# Editing a minibinder against a MarR-type protein

The target is an HTH marR-type domain-containing protein from Lactobacillaceae, and the binder is a helical minibinder of 82 residues.

Target sequence: MKMAHTFYTDCSYFTAAKYTREITRIANQDFKPTGMPAAYAYILLTLEDYDELSINDLVDLLGYERSSLMRMLDKLAKQQLIEIDQVSHKNRIRLAAGSADMLKLANECLTTYSAHSQQLLGATVSKALTSGLVAATSQLQK

Starting binder sequence: FDFERLRALEREAQRAKDASPGQLRTEFRIGLTVFREAMSDYQAALRSGRASPEELRAKGDRLERTARRLRQLLEQFREENQ

This is the structural model for those sequences.
Amino acid sequence: MKMAHTFYTDCSYFTAAKYTREITRIANQDFKPTGMPAAYAYILLTLEDYDELSINDLVDLLGYERSSLMRMLDKLAKQQLIEIDQVSHKNRIRLAAGSADMLKLANECLTTYSAHSQQLLGATVSKALTSGLVAATSQLQK
Amino acid sequence: FDFERLRALEREAQRAKDASPGQLRTEFRIGLTVFREAMSDYQAALRSGRASPEELRAKGDRLERTARRLRQLLEQFREENQ
């Protein structure tokens, strides 16, 4: 008698990966007014918090793969949303002067996504899941 | 600028960082790095006597923004450790 696999419901790697694909689709829908995927908007929102950051700082804050982050920064710079200062050899990243309207829009989309995801998951599940993910990620990065 | 207050802010943020785990620790570390650079840049420009008024104002604005971020992180730290 063959036993069916149970990873669909009891493997944290499998279930988290499935959740990530579903929630990414939803986040990209809610950030669509920005004209860019949600992942790009979080770069701008992070720079709004810290004024000026190195690429290493952005990798540490965002958890993005470095090569993916660099491609996204190049696109944001081409859209004149950020500036990359290579003169000092530190590769400092900052918001461009013309980014204000995009930042306002990204903040509105973030609010929309936060409300939408809470509606879909329920406030209790949403909070527990986020707290669990933060704690688990911290353990894995120790 | 009240540098005494800024240095007190730095010390408080350092203690909060050392008591924080995970993402909040990373946010404090980066916030402190950027704040320390902004303060060093401003003080160097001030002591040199060569910085234009526009340059000094820009460096001061950056220092103020980084200080504001550290205060926000400290508020978050207090809420999470109440």
């Amino acid at each position: 008698m063959k036993m069916a696999h149970t990873f669909y419901t009891d493997c944290s790697y499998f279930t988290a990966a499935k959740y990530t694909r579903e929630i990414t689709r939803i986040a990209n829908q809610d950030f669509k007014p920005t004209g860019m995927p949600a992942a790009y908007a979080y770069i701008l929102l992070t720079l709004e918090d810290y004024d000026e950051l190195s690429i290493n700082d952005l990798v540490d804050l965002l958890g993005y793969e470095r090569s993916s982050l660099m491609r996204m920064l190049d696109k944001l710079a081409k859209q004149q949303l950020i500036e990359i200062d290579q003169v000092s050899h530190k590769n400092r990243i900052r918001l461009a002067a013309g980014s204000a309207d995009m930042l306002k829009l990204a903040n509105e989309c973030l609010t929309t996504y936060s409300a939408h995801s809470q509606q879909l998951l329920g406030a209790t599940v949403s909070k527990a899941l986020t707290s669990g993910l933060v704690a688990a990620t911290s353990q894995l990065q120790k | 600028f009240d540098f005494e207050r800024l240095r007190a802010l730095e010390r408080e943020a350092q203690r909060a960082k050392d008591a924080s785990p995970g993402q909040l620790r990373t946010e404090f570390r980066i916030g402190l790095t950027v704040f320390r650079e902004a303060m060093s840049d401003y003080q160097a420009a001030l002591r040199s006597g060569r910085a234009s008024p526009e340059e000094l104002r820009a460096k001061g604005d950056r220092l103020e923004r980084t200080a504001r971020r550290l205060r926000q992180l400290l508020e978050q730290f207090r809420e999470e450790n109440q």

The site spans helical and loop residues of the target. Acidic Asp49, Asp51, Glu52, Asp57 and Asp60 lie alongside Tyr50, Leu53, Ser54 and Leu61, with Arg92 on a nearby strand. The binder meets this surface with its second and third helices. All structures and binding effects here are inferred by computation rather than observed.

Each step edits the baseline, meaning the best design so far, and is compared with it. Edits always name binder residues.

## Step 1: p.Thr33Lys

Thr33, on helix 2, has no lasting contact with the target. Replacing it with lysine is predicted to improve binding, and the edit enters the baseline. Lys33 lies against target Asp57 and forms a salt bridge with it, suggesting that a long, positive side chain reaches a charge that threonine leaves unused.

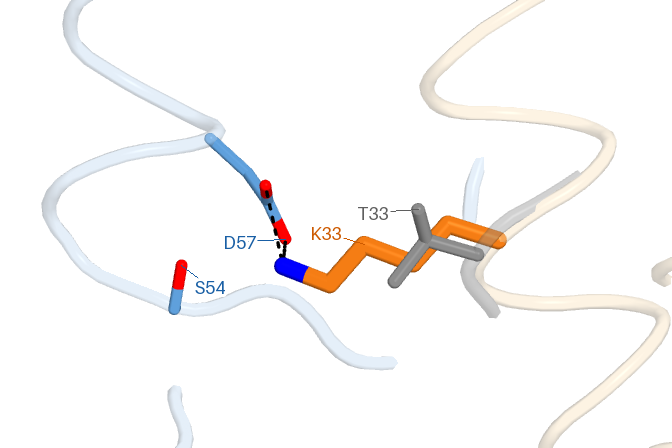
The p.Thr33Lys edit, with the old side chain in gray, the new one in orange, and target Ser54 and Asp57 in blue. These views use one predicted model apiece and draw its polar contacts as dashes; the description keeps to bonds found in a majority of the models.

## Step 2: p.Lys33Asp

Aspartate replaces the lysine paired with target Asp57. This is predicted to weaken binding, so Lys33 stays. Asp33 finds no stable partner, probably because it is short and shares the charge of the acidic surface.

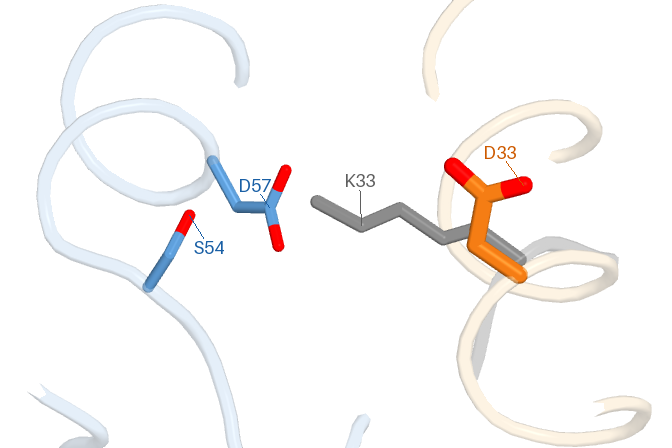
The p.Lys33Asp edit beside target Ser54 and Asp57.

## Step 3: p.Lys33Tyr

The same salt-bridging lysine becomes tyrosine, which is predicted to impair binding greatly and is dropped. Tyr33 only grazes target Lys90 and Arg92. The neutral ring gives up the pairing with target Asp57 and apparently finds little packing in return.

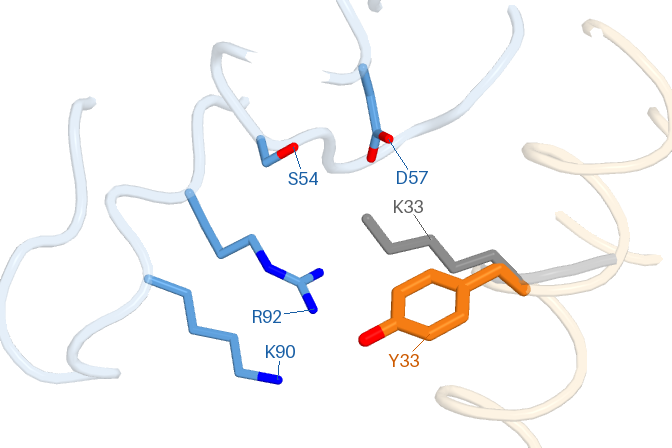
The p.Lys33Tyr edit with target Ser54, Asp57, Lys90 and Arg92.

## Step 4: p.Glu27Tyr and p.Arg62Leu

Glu27, on helix 2, hydrogen-bonds to target Tyr50. Arg62, on helix 3, forms a salt bridge with target Asp51 but sits near the like charge of target Arg92. Changing both is predicted to weaken binding sharply, and neither edit is kept.

Tyr27 now rests against target Leu61, and Leu62 against target Asp51. The old hydrogen bond and salt bridge are gone, as is the hydrogen bond from binder Gln23 to the backbone of target Leu61. These losses plausibly outweigh any relief of repulsion, though each edit's share is unknown.

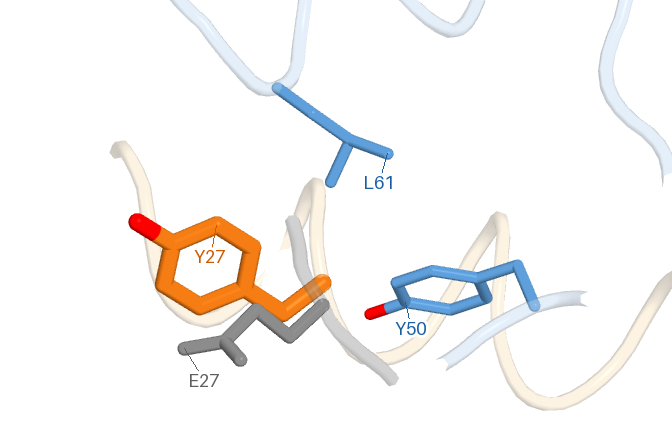
The p.Glu27Tyr edit with target Tyr50 and Leu61.

## Step 5: p.Lys33Phe

Phenylalanine takes the place of Lys33, the partner of target Asp57. The swap is predicted to impair binding, and lysine remains. Phe33 makes no persistent contact. Like aspartate and tyrosine, it forfeits the salt bridge, the likely common cause; the contacts do not explain why tyrosine costs more.

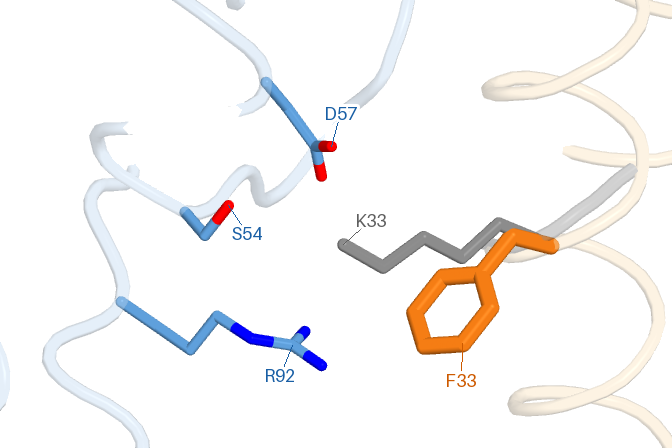
The p.Lys33Phe edit with target Ser54, Asp57 and Arg92.

## Step 6: p.Glu27Asp

This edit shortens Glu27, which hydrogen-bonds to target Tyr50, while preserving its charge. It is predicted to weaken binding and is set aside.

Asp27 only brushes target Tyr50 and Leu61, probably lacking the reach for the bond. Other contacts shift too. Binder Gln23 trades the backbone of target Leu61 for hydrogen bonds to target Gln141 and the Asp60 backbone. Binder Arg62 gains packing against target Asp51, while binder Arg69 loses it against target Asp49.

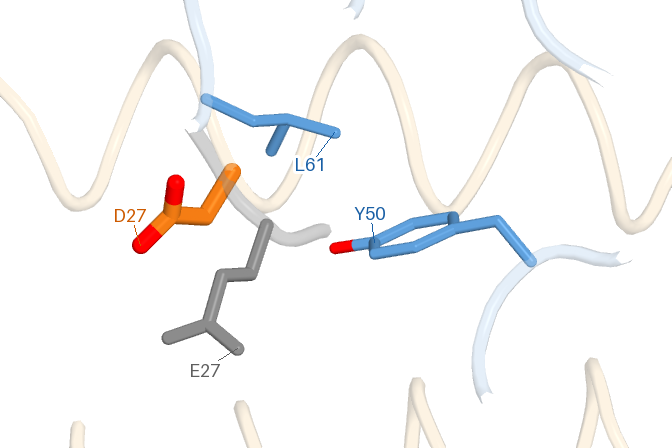
The p.Glu27Asp edit beside target Tyr50 and Leu61.

## Step 7: p.Glu27Met and p.Arg69Phe

Glu27 and helix 3 residue Arg69 both hydrogen-bond to target Tyr50, and Arg69 also lies against target Asp49 and Tyr50. The double edit is predicted to strengthen binding, and both changes join Lys33 in the baseline.

Met27 hydrogen-bonds to target Tyr50 through its own backbone, while Phe69 maintains the packing against target Asp49 and Tyr50. Nonpolar neighbors may suit the tyrosine ring, since they cost less to remove from water than charged ones. Neither edit can be credited alone.

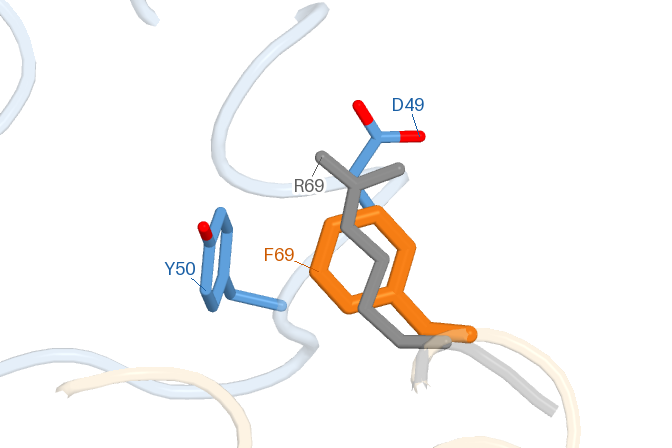
The p.Arg69Phe edit with target Asp49 and Tyr50.

## Step 8: p.Val34Thr and p.Glu75Ala

Val34, on helix 2, lightly touches target Tyr50, Glu52 and Leu53, whereas Glu75, on helix 3, has no regular target partner. The pair of edits is predicted to impair binding and is discarded. Thr34 keeps the same faint contacts and Ala75 gains none, so the contacts do not reveal the cause.

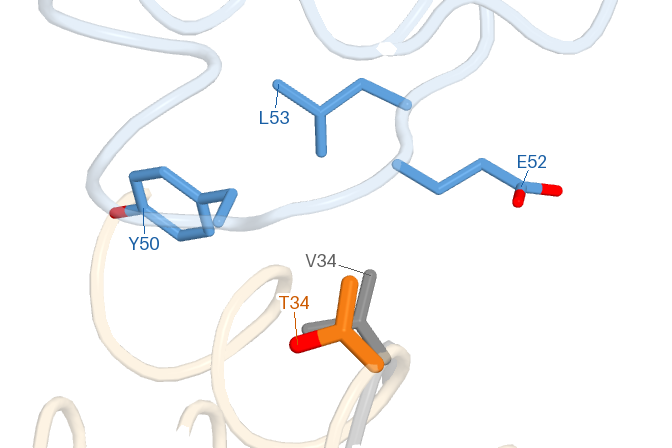
The p.Val34Thr edit with target Tyr50, Glu52 and Leu53.

## Step 9: p.Val34Thr

Here only Val34 changes, at the fringe of target Tyr50, Glu52 and Leu53. Threonine by itself is predicted to weaken binding, so valine stays, and this edit could account for step 8.

The contacts are again unchanged. Threonine resembles valine in shape but swaps a methyl group for a hydroxyl, which may be costly to shelter near the target's tyrosine and leucine without a hydrogen-bond partner.

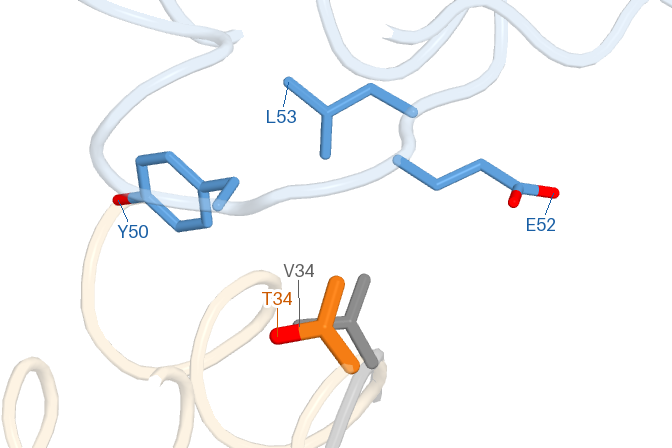
The p.Val34Thr edit beside target Tyr50, Glu52 and Leu53.

## Step 10: p.Leu74Val

Leu74 sits on helix 3 with no sustained target contact. Trimming it to valine is predicted to leave binding about the same, and the baseline retains leucine. Val74 does not engage the target either, which probably explains the indifference.

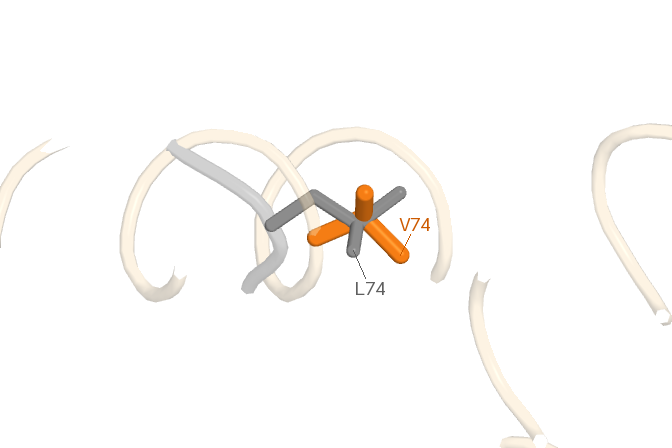
The p.Leu74Val edit, with no target residue close enough to draw.

## Step 11: p.Lys17Met and p.Val34Thr

Lys17, on helix 1, has no steady partner on the target, while Val34 skims target Tyr50, Glu52 and Leu53. This combination is predicted to impair binding and is not adopted. Met17 adds no contact, and Thr34 touches what valine did. Given step 9, threonine is the likely cause, and methionine does not rescue it.

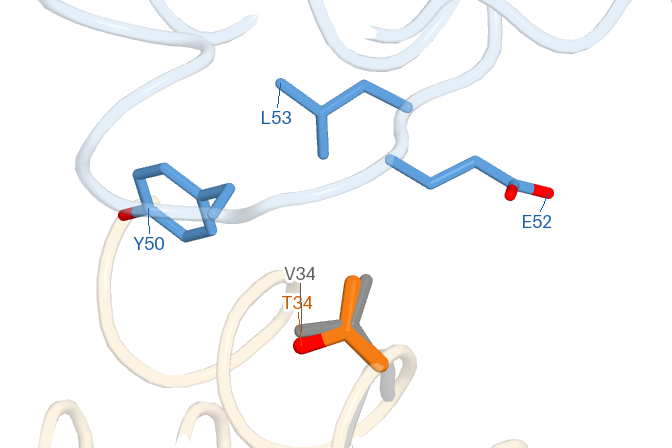
The p.Val34Thr edit near target Tyr50, Glu52 and Leu53.

## Step 12: p.Ile30Leu and p.Gly31Ser

On helix 2, Ile30 nestles against target Tyr50, Asp57 and Leu61, and Gly31 just reaches Tyr50. Editing both is predicted to weaken binding greatly, so the baseline stands.

Leu30 keeps isoleucine's partners, Ser31 presses against target Tyr50, and binder Thr26 gains contact with target Leu61. The contacts alone thus do not explain the loss. Leucine's different branching may fit poorly, or serine's hydroxyl may be awkward beside the ring; this step cannot separate the two.

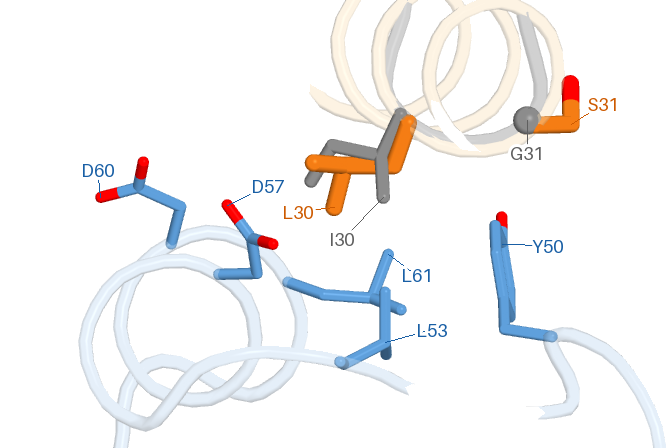
The p.Ile30Leu and p.Gly31Ser edits with target Tyr50, Leu53, Asp57, Asp60 and Leu61.

## Step 13: p.Ile30Arg

Arginine replaces Ile30 in its seat among target Tyr50, Asp57 and Leu61. The edit is predicted to impair binding severely and is rejected. No reliable bound arrangement emerges, so new contacts cannot be described. A reasonable inference is that this spot needs compact, nonpolar packing and cannot house a long, charged side chain, despite the acids nearby.

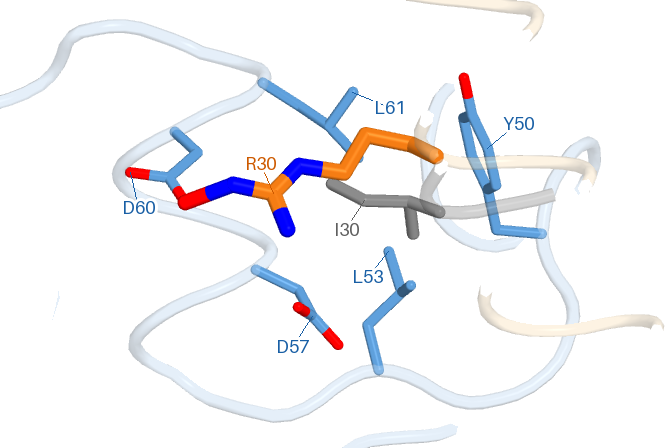
The p.Ile30Arg edit with target Tyr50, Leu53, Asp57, Asp60 and Leu61.

## Step 14: p.Phe1Pro and p.Gly31Ala

Phe1, in the binder's terminal loop, makes no lasting target contact, and Gly31 grazes target Tyr50. Together the edits are predicted to leave binding essentially unchanged, and neither is carried forward. Pro1 remains unengaged, while Ala31 rests against Tyr50. A methyl group seems to be tolerated here, but the added contact brings no evident benefit.

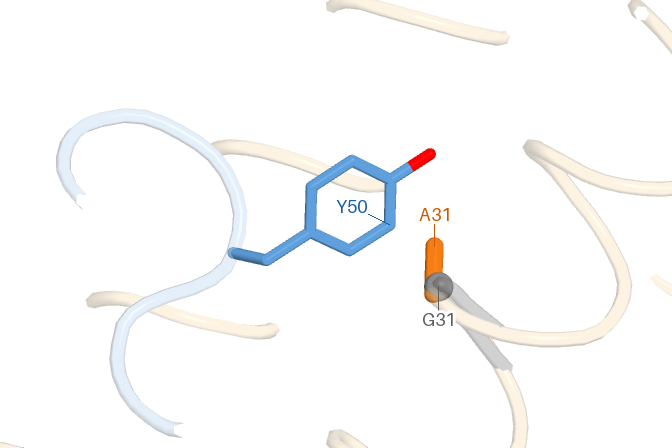
The p.Gly31Ala edit beside target Tyr50.

## Step 15: p.Asp61Gly and p.Leu74Val

Binder Asp61 and Leu74 both lie on helix 3, without consistent target contacts. Replacing them is predicted to make little difference to binding, and the baseline is retained. Gly61 and Val74 also lack target partners. Glycine often destabilizes helices, but no such cost is apparent in this comparison.

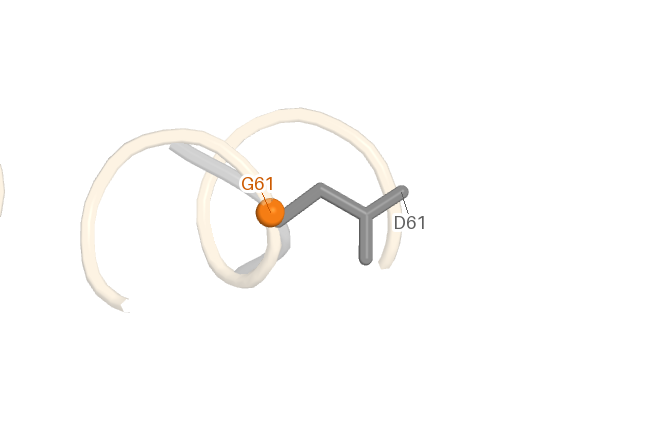
The p.Asp61Gly edit, with no target residue near enough to show.

## Step 16: p.Phe69Met

Phe69, which lies against target Asp49 and Tyr50, becomes methionine. The change is predicted to weaken binding, so phenylalanine stays. Met69 touches the same residues, suggesting that the difference lies in the quality of packing: a flat, rigid ring may complement the tyrosine better than a flexible chain.

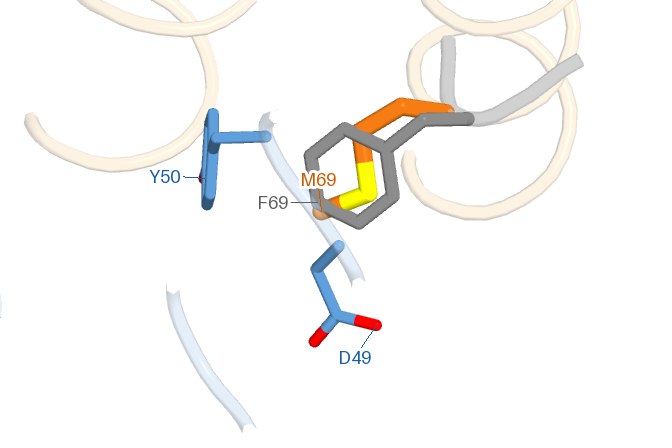
The p.Phe69Met edit with target Asp49 and Tyr50.

## The final design

The best design is the baseline set in step 7, carrying p.Glu27Met, p.Thr33Lys and p.Arg69Phe. Together these are predicted to improve binding greatly over the start, and the interface is modelled with confidence.

Final binder sequence: FDFERLRALEREAQRAKDASPGQLRTMFRIGLKVFREAMSDYQAALRSGRASPEELRAKGDRLERTARFLRQLLEQFREENQ

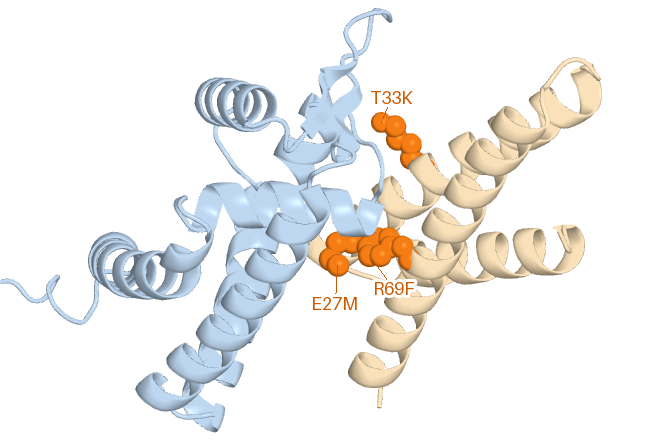
The whole final complex, with the target in pale blue, the binder in pale orange, and side chains that differ from the start as orange spheres.

## What this target wants from a binder

The predictions favor nonpolar side chains around target Tyr50 and Leu61. Binder Ile30 sits at the center, with valine preferred to threonine at position 34 and phenylalanine to methionine at 69. Met27 is favored in company with Phe69, though its separate contribution is unknown.

Around this center, the favored design matches charges. Binder Lys33 pairs with target Asp57, binder Arg29 with target Asp60, binder Arg62 and Arg65 with target Asp51, and binder Glu37 with target Arg92. Of these, only Lys33 is tested in isolation. Binder Thr26 adds packing against target Asp60, while hydrogen bonds join binder Gln23 to the backbone of target Leu61, and the backbone of binder Gly22 to target Ser138.

The predictions argue against acidic or aromatic residues at binder position 33, aspartate at 27 and arginine at 30, and against combining Tyr27 with Leu62 or Leu30 with Ser31. The edits tried at binder positions 1, 61 and 74, which do not engage the target, offer no predicted gain. Although the site is acidic, positive charge appears to help where it can reach a carboxylate while leaving the nonpolar center intact.